A nanobody against a cysteine-rich VLP domain

A histidine on a helix of the target, a cysteine-rich VLP domain-containing protein from Lachnospiraceae, offers a binder both a flat ring to lean on and nitrogens for hydrogen bonding. The binder here is a nanobody of 122 residues, and numbering runs sequentially along each chain. All structures and binding outcomes below are computed, not measured.

Target sequence: MSEGLRVCRKCLLREQTEAEYFKNLESYIAGLPEEVRVSQQIYEERLACCSHCENQMQGMCRLCGCFVELRAAMKVRKCPALPCRWNAVP

Starting binder: QVQLVESGGGVVQAGGSLRLSCAASGSLSDMRSAAWYRQAPGNVRRLVAAILNSGRPLNYEDSVRGRFTISRDNAENTVSLQMNSLKPEDTAIYYCNVVFPGVRYYYGNQSWGQGTQVTVSS

Folding the sequences together gives this model.
Amino acid sequence: MSEGLRVCRKCLLREQTEAEYFKNLESYIAGLPEEVRVSQQIYEERLACCSHCENQMQGMCRLCGCFVELRAAMKVRKCPALPCRWNAVP
Amino acid sequence: QVQLVESGGGVVQAGGSLRLSCAASGSLSDMRSAAWYRQAPGNVRRLVAAILNSGRPLNYEDSVRGRFTISRDNAENTVSLQMNSLKPEDTAIYYCNVVFPGVRYYYGNQSWGQGTQVTVSS
């Protein structure tokens, strides 16, 4: 169970403009296999949770250091908070 | 950018009820979520309740669960907070918040109202 390559994505995004940052993150999410991705409904619900979460800072969760859009897109991931605000789905 | 205007605040006795309303200048049909926050004097602004675009409540602060109800009315383009069994601890400025989708726009994808004062006297 790999976490994915968020370290590589963070390095790439750190050296880029906001426009390039947006394109790189969007492209990475679009490249995720269908079997890994949650439904659009679940994705939106997870993002709504993160939008009102005190641990979300400028699109990143300070608990895991991951972009919320990336983490929320994956079935196997759960919110890193204790207690979690959303769970993995089958 | 959507403008939000809160109404329904005021002074009420403990045990009373108030209904806050948040009217939007533009369509909320594409929102991700809406929420009410509150800020008591000397404290940070905190989430009270949130609702999904579908009308399903997303979350309630533990202290208001069972007493407050968040709802939306697509026809009137409003989000409301029904507050029952009010306590002096509920005294705060209440703010309406709406979030729209967009990966790069979440910094500026939120709209906030000016706030409405709720004062609960014992």

In the starting complex, target His52 forms hydrogen bonds with binder Ser33 and Tyr37 and rests against binder Leu47 and Ala50. Binder Arg32 and Arg56 form salt bridges with target Glu44 and Glu45, respectively, while the CDR3 loop reaches target Phe22, Ser51, Gln58 and Gly59. Each trial mutates the binder and is compared with the template, the best design so far.

Trial 1. The variant with Leu58 to Thr and Val99 to Gln looks, in prediction, like a far worse binder than the template. Leu58 in CDR2 lies against target Ala48 and Cys49, and Val99 in CDR3 against target Ser51. With both made polar, the binder cannot be placed reliably. Lost nonpolar contact is a plausible cause, but the mutations cannot be judged separately.

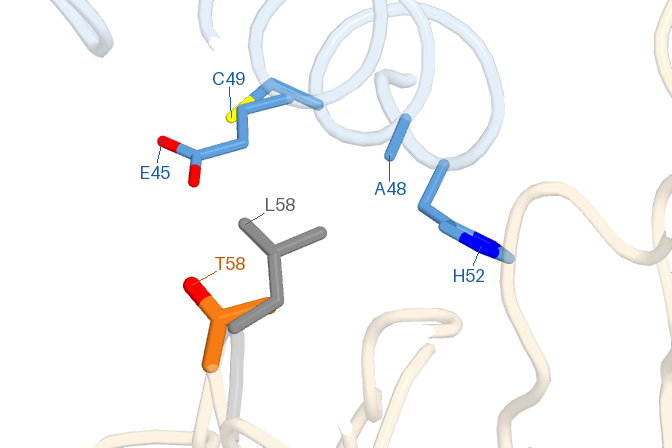
Leu58 to Thr, laid onto the template's pose, with the old side chain gray, the new one orange, and target Glu45, Ala48, Cys49 and His52 blue. Each close-up shows one of several predicted models, with close polar atoms joined by dashes; a bond that most other predictions lack is treated as absent in the text.

Trial 2. Leu52 to Ile with Val103 to Glu is predicted to disfavor complex formation. In CDR2, isoleucine keeps leucine's contact with target Glu45. In CDR3, Val103 only grazes target Glu69, and glutamate finds no lasting partner. Repulsion between the carboxylates may contribute, although the altered branching at binder position 52 could also matter.

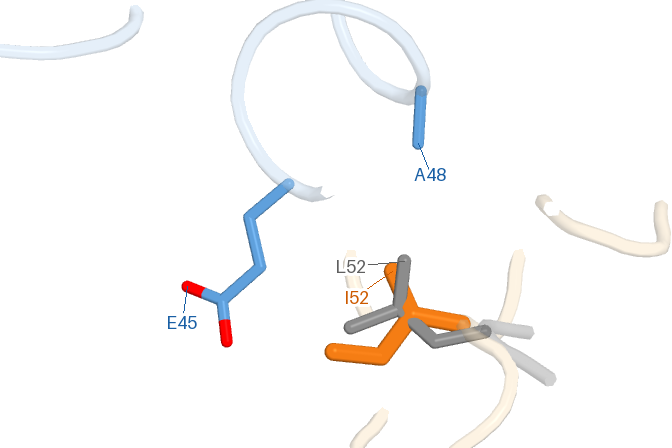
Leu52 to Ile, beside target Glu45 and Ala48.

Trial 3. Introducing Leu58 to Tyr is expected to make binding much weaker. Leucine's fit against target Ala48 and Cys49 gives way to a complex with no dependable arrangement. These small residues let a partner come close to the helix, and a long, rigid aromatic side chain probably suits that spacing poorly.

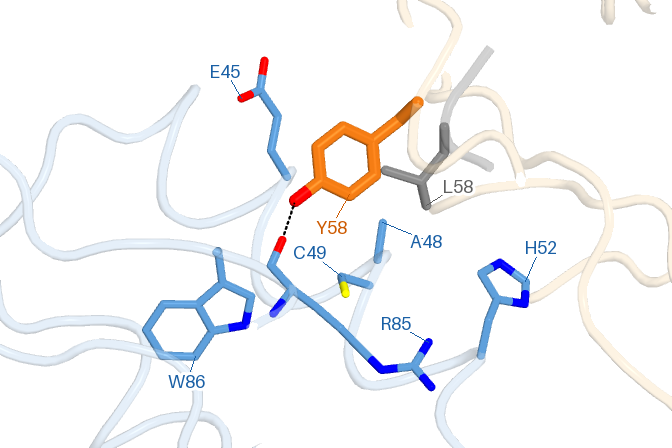
Leu58 to Tyr, with target Glu45, Ala48, Cys49, His52, Arg85 and Trp86.

Trial 4. Swapped into the template, Ser33 to Glu impairs modelled binding. This CDR1 position keeps its hydrogen bond to target His52 and adds packing against that residue and Ala48. However, binder Arg32 loses its salt bridge while still touching target Glu44, and binder Ala50 and Val99 leave target His52 and Ser51. The longer, charged side chain seems to gain contact at its neighbors' expense.

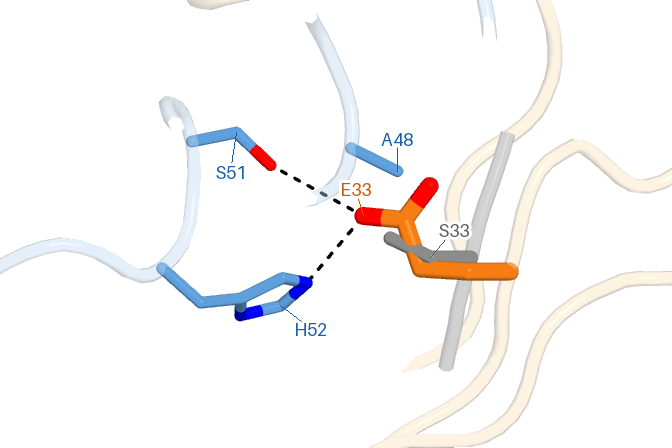
Ser33 to Glu, near target Ala48, Ser51 and His52.

Trial 5. Computed binding strength for the Val99 to Asn variant is lower than for the template. Valine sits against target Ser51, whereas asparagine hardly reaches it. A backbone hydrogen bond appears between binder Tyr106 and target Glu69 but does not compensate. The amide may give up water without finding a good partner.

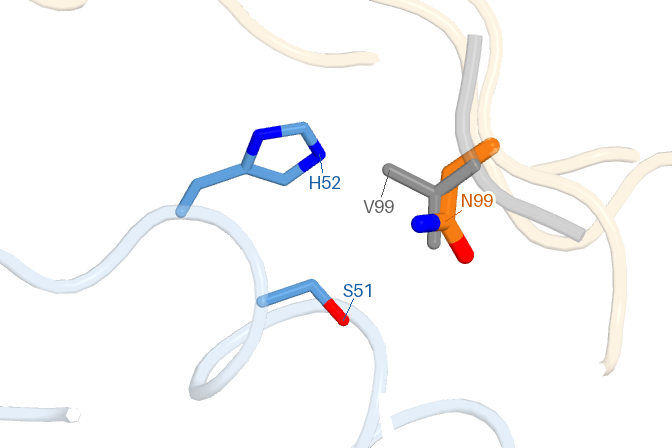
Val99 to Asn, next to target Ser51 and His52.

Trial 6. If Leu52 to Val and Leu58 to Thr are introduced, the predicted verdict is severe impairment. The leucines cover target Glu45, Ala48 and Cys49, and shortening both leaves the binder's position uncertain. Thr58 also features in trial 1, which casts suspicion on it without isolating its effect.

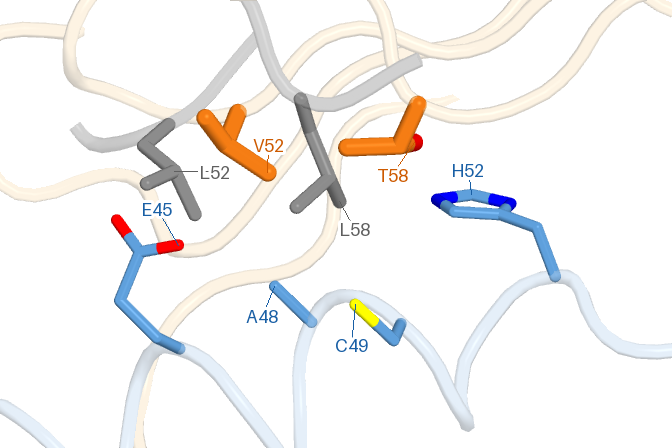
Leu58 to Thr and Leu52 to Val, with target Glu45, Ala48, Cys49 and His52.

Trial 7. The variant with Ser33 to Gly and Leu58 to Ala is modelled as a far worse binder than the template. Glycine lacks the hydroxyl that bonds to target His52, and alanine lacks most of the side chain that meets target Ala48 and Cys49. No trustworthy complex emerges, and either loss could be responsible.

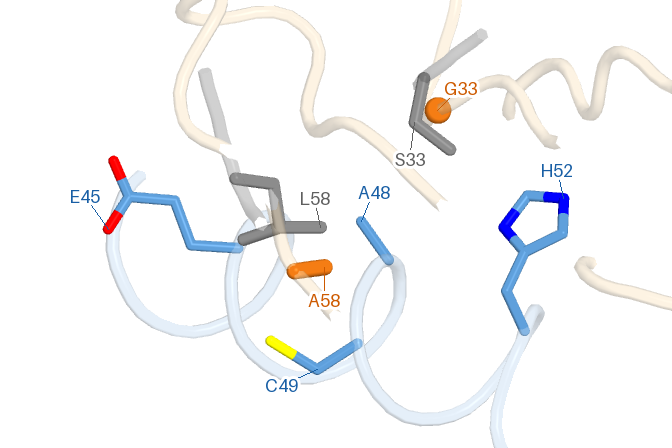
Leu58 to Ala and Ser33 to Gly, with target Glu45, Ala48, Cys49 and His52.

Trial 8. Leu58 to Val is predicted to disfavor complex formation strongly. Valine remains nonpolar, yet the binder no longer docks convincingly. Being shorter and branched nearer the backbone, it probably cannot reach target Ala48 and Cys49 as leucine does. Taken with the tyrosine result, this suggests that shape matters here as well as hydrophobicity.

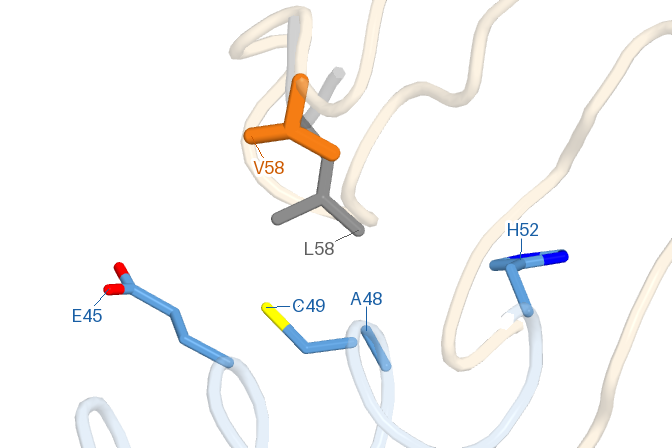
Leu58 to Val, laid onto the template's pose, with target Glu45, Ala48, Cys49 and His52.

Trial 9. Introducing Arg104 to Met is expected to make binding tighter. Arginine in CDR3 lies against target Phe22. With methionine the pose shifts, and the side chain settles among target Leu47, Cys50, Ser51, Gln56 and Val68, while the residue makes a backbone hydrogen bond to Glu69. Binder Tyr105 and Tyr106 gain contact with target Gln58 and Glu18, respectively. A flexible, uncharged chain apparently enters a pocket where burying a charge would be costly. This variant becomes the template.

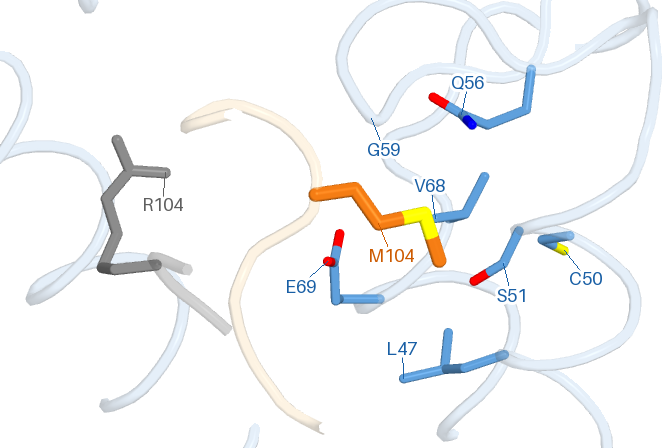
Arg104 to Met, with the old binder laid onto the new pose, among target Leu47, Cys50, Ser51, Gln56, Val68 and Glu69.

Trial 10. Swapped into the new template, Tyr106 to Phe impairs predicted binding. The CDR3 tyrosine touches target Glu18 and Phe22 and forms a hydrogen bond to the Glu18 backbone. Phenylalanine retains only the Phe22 contact, so the hydroxyl appears to be a useful tether.

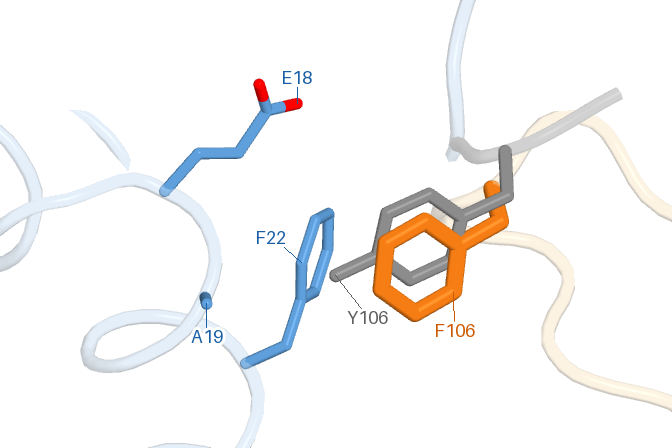
Tyr106 to Phe, beside target Glu18, Ala19 and Phe22.

Trial 11. With Ser33 to Gly and Tyr105 to Asn, computed binding strength is far lower than for the template. Ser33 bonds to target His52, while Tyr105 bonds to target Glu18 and spreads its ring across Glu18, Phe22 and Gln58. The variant has no well-defined placement. Separate parts of the interface change at once, so the cost cannot be apportioned.

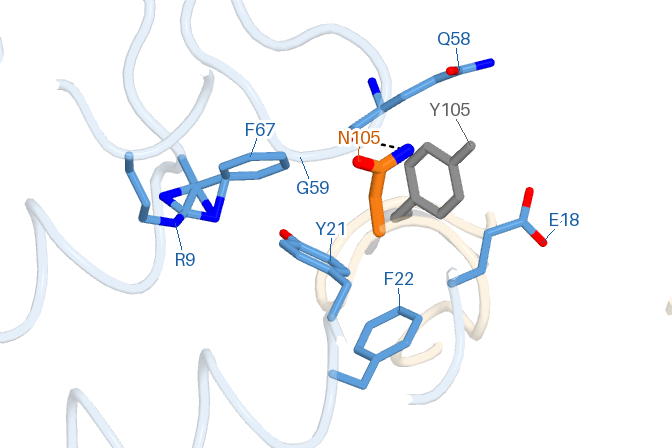
Tyr105 to Asn, among target residues including Glu18, Tyr21, Phe22, Gln58 and Phe67.

Trial 12. If Val103 to Phe and Tyr106 to Phe are introduced, the predicted verdict is improvement. Val103 touches only target Phe22 in the current pose, whereas the larger ring also reaches Leu25, Glu26 and Glu69. Phe106 again gives up target Glu18. Since that mutation alone is unfavorable in trial 10, the gain points to Phe103, presumably through greater burial of nonpolar surface. Both mutations pass into the template.

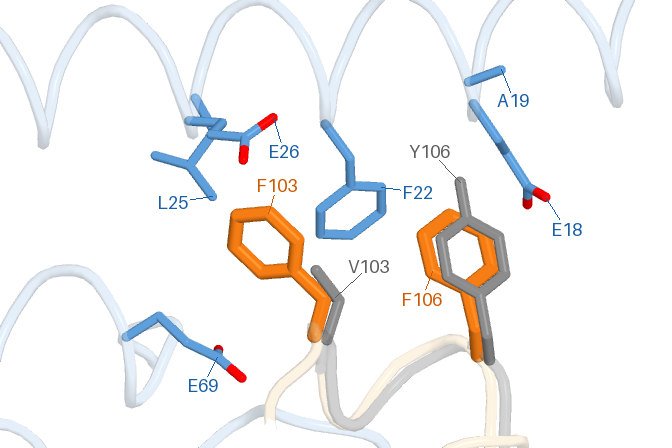
Val103 to Phe and Tyr106 to Phe, with target Glu18, Phe22, Leu25, Glu26 and Glu69.

Trial 13. The variant with Phe103 to Val and Met104 to Arg looks, in prediction, like a far worse binder than the template. Valine merely brushes target Glu26, and arginine leaves the methionine pocket for target Phe22. The pose shifts, and binder Tyr105 loses target Glu18. Binder Phe106 moves onto target Cys50, Ser51 and Gln56, but seems a poor substitute for methionine.

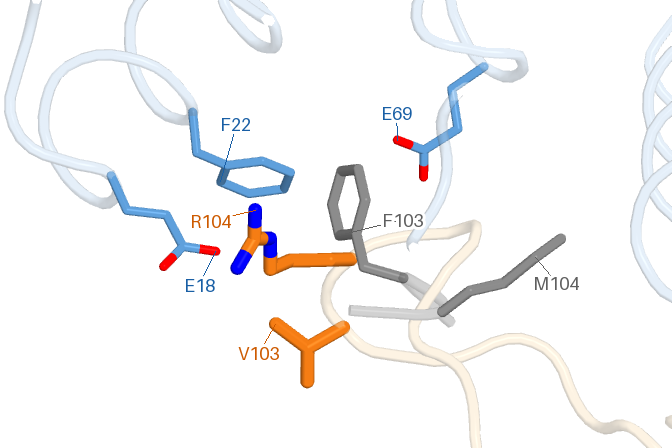
Met104 to Arg and Phe103 to Val, with the old binder laid onto the new pose, near target Glu18, Phe22 and Glu69.

Trial 14. Phe103 to Ala is predicted to disfavor complex formation strongly. Alanine holds none of the ring's contacts with target Phe22, Leu25, Glu26 and Glu69. Binder Met104 also loses target Leu47, Cys50 and Ser51, while binder Phe106 picks up target Ser51, Val68 and Glu69. Phe103 therefore seems both to supply contact and to help seat its neighbor.

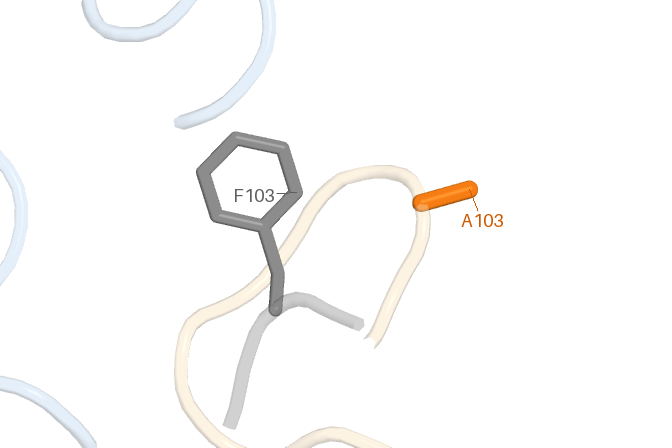
Phe103 to Ala, with the old binder laid onto the new pose and no target residue close enough to be drawn.

Trial 15. Introducing Leu52 to Asp is expected to make binding weaker. Leucine lies along target Glu45, whereas aspartate only skims target Ala48. Binder Arg56 loses its salt bridge to Glu45, and binder Leu58 loses target Cys49, although binder Ala35 gains target His52. A negative charge probably sits badly beside this acidic stretch of helix.

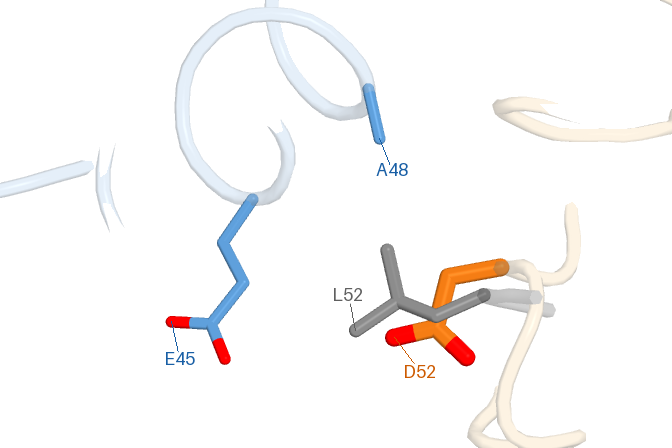
Leu52 to Asp, beside target Glu45 and Ala48.

Trial 16. Swapped into the template, Phe106 to Gly and Tyr107 to Phe impair modelled binding. These CDR3 positions lose their respective contacts with target Phe22 and Gln58 and find no steady replacements. Glycine removes a ring and may loosen the loop, while phenylalanine removes a hydroxyl. Their separate effects remain unknown.

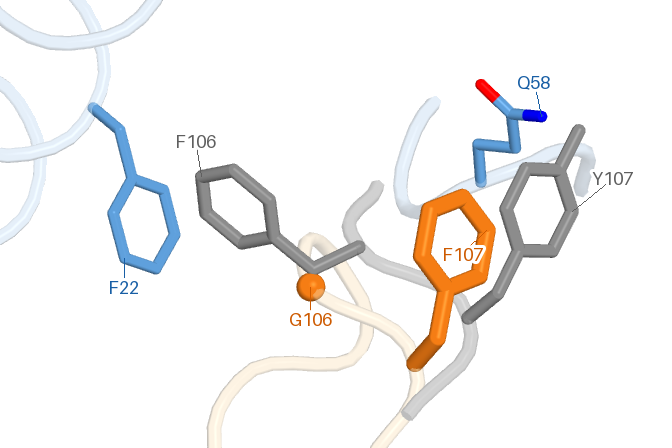
Tyr107 to Phe and Phe106 to Gly, with target Phe22 and Gln58.

Trial 17. With Ser33 to Asn and Leu58 to Met, computed binding strength is far lower than for the template. Asparagine keeps the hydrogen bond to target His52 and touches Ala48, while methionine keeps target Ala48 but exchanges Cys49 for Glu45. Binder Arg32 and Ala50 lose target Ala48 and His52, respectively. Crowding is possible, but these modest rearrangements do not fully explain so large a drop.

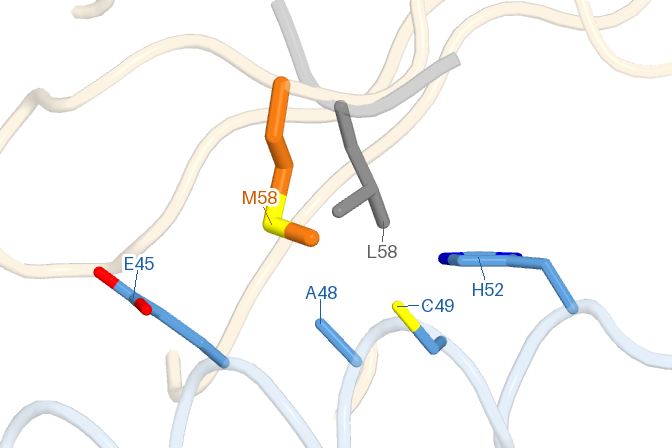
Leu58 to Met, with target Glu45, Ala48, Cys49 and His52.

Trial 18. If Arg32 to Ile and Ala35 to Lys are introduced, the predicted verdict is severe impairment. In CDR1, Arg32 pairs with target Glu44 and lies across target Leu47 and Ala48, while Ala35 sits at the edge of target His52. Isoleucine cannot form the salt bridge, and lysine may crowd the histidine. Either could explain why no reliable complex is found.

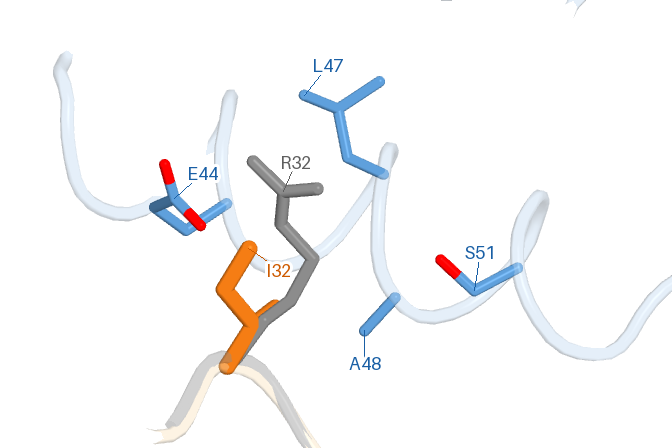
Arg32 to Ile, laid onto the template's pose, with target Glu44, Leu47, Ala48 and Ser51.

Trial 19. The Ser33 to Leu variant is modelled as a far worse binder than the template. Leucine adds bulk and cannot make serine's hydrogen bond to target His52, and the binder's placement becomes uncertain. Glutamate, which keeps that bond in trial 4, costs less on the earlier template, suggesting that both size and hydrogen bonding count.

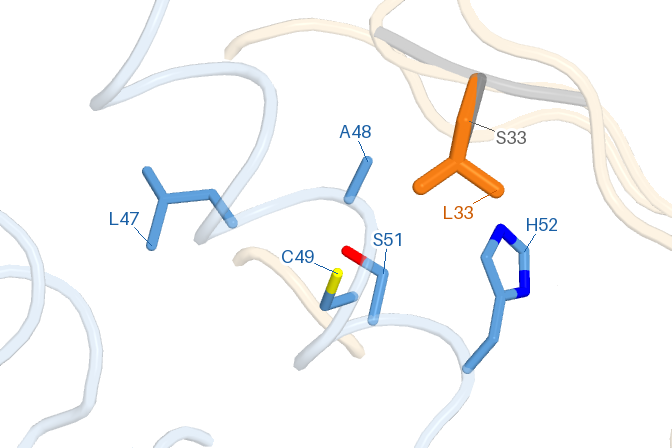
Ser33 to Leu, laid onto the template's pose, with target Leu47, Ala48, Cys49, Ser51 and His52.

The best design overall comes from trial 12 and carries Val103 to Phe, Arg104 to Met and Tyr106 to Phe. It is predicted to bind far better than the starting design, and its interface is modelled with confidence.

Final binder: QVQLVESGGGVVQAGGSLRLSCAASGSLSDMRSAAWYRQAPGNVRRLVAAILNSGRPLNYEDSVRGRFTISRDNAENTVSLQMNSLKPEDTAIYYCNVVFPGFMYFYGNQSWGQGTQVTVSS

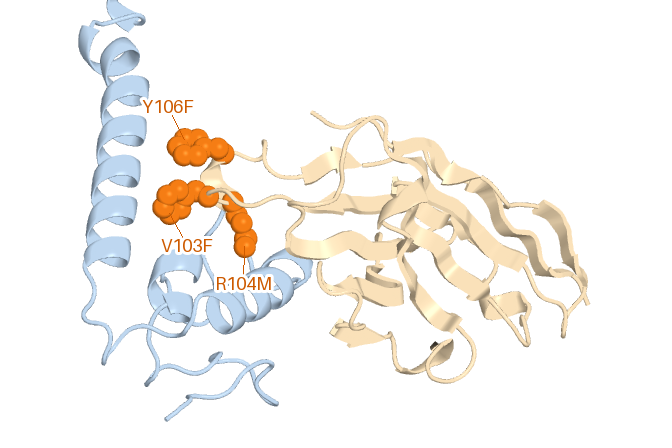
The whole final complex, with the target pale blue, the binder pale orange and the side chains that differ from the start as orange spheres.

The predictions favor a CDR3 with adjacent nonpolar anchors: an aromatic ring at position 103 against target Phe22 and Leu25, and a flexible, uncharged methionine at 104 in the pocket around target Leu47, Cys50 and Val68. Aromatic residues at binder positions 105 to 107 extend the interface over target Glu18, Phe22 and Gln58. At 106, tyrosine is preferred in the only direct comparison with phenylalanine, but it is untested alongside Phe103.

Along the helix bearing target His52, the predictions favor a small hydrogen-bonding serine at binder position 33, leucines at 52 and 58, and valine at 99. Binder Arg32 and Arg56 complement the target's glutamates, although neither is tested alone. The changes to avoid are extra bulk beside the histidine, negative charge near the target's acidic residues, a shorter or aromatic replacement for binder Leu58, and a small side chain at 103 or arginine at 104.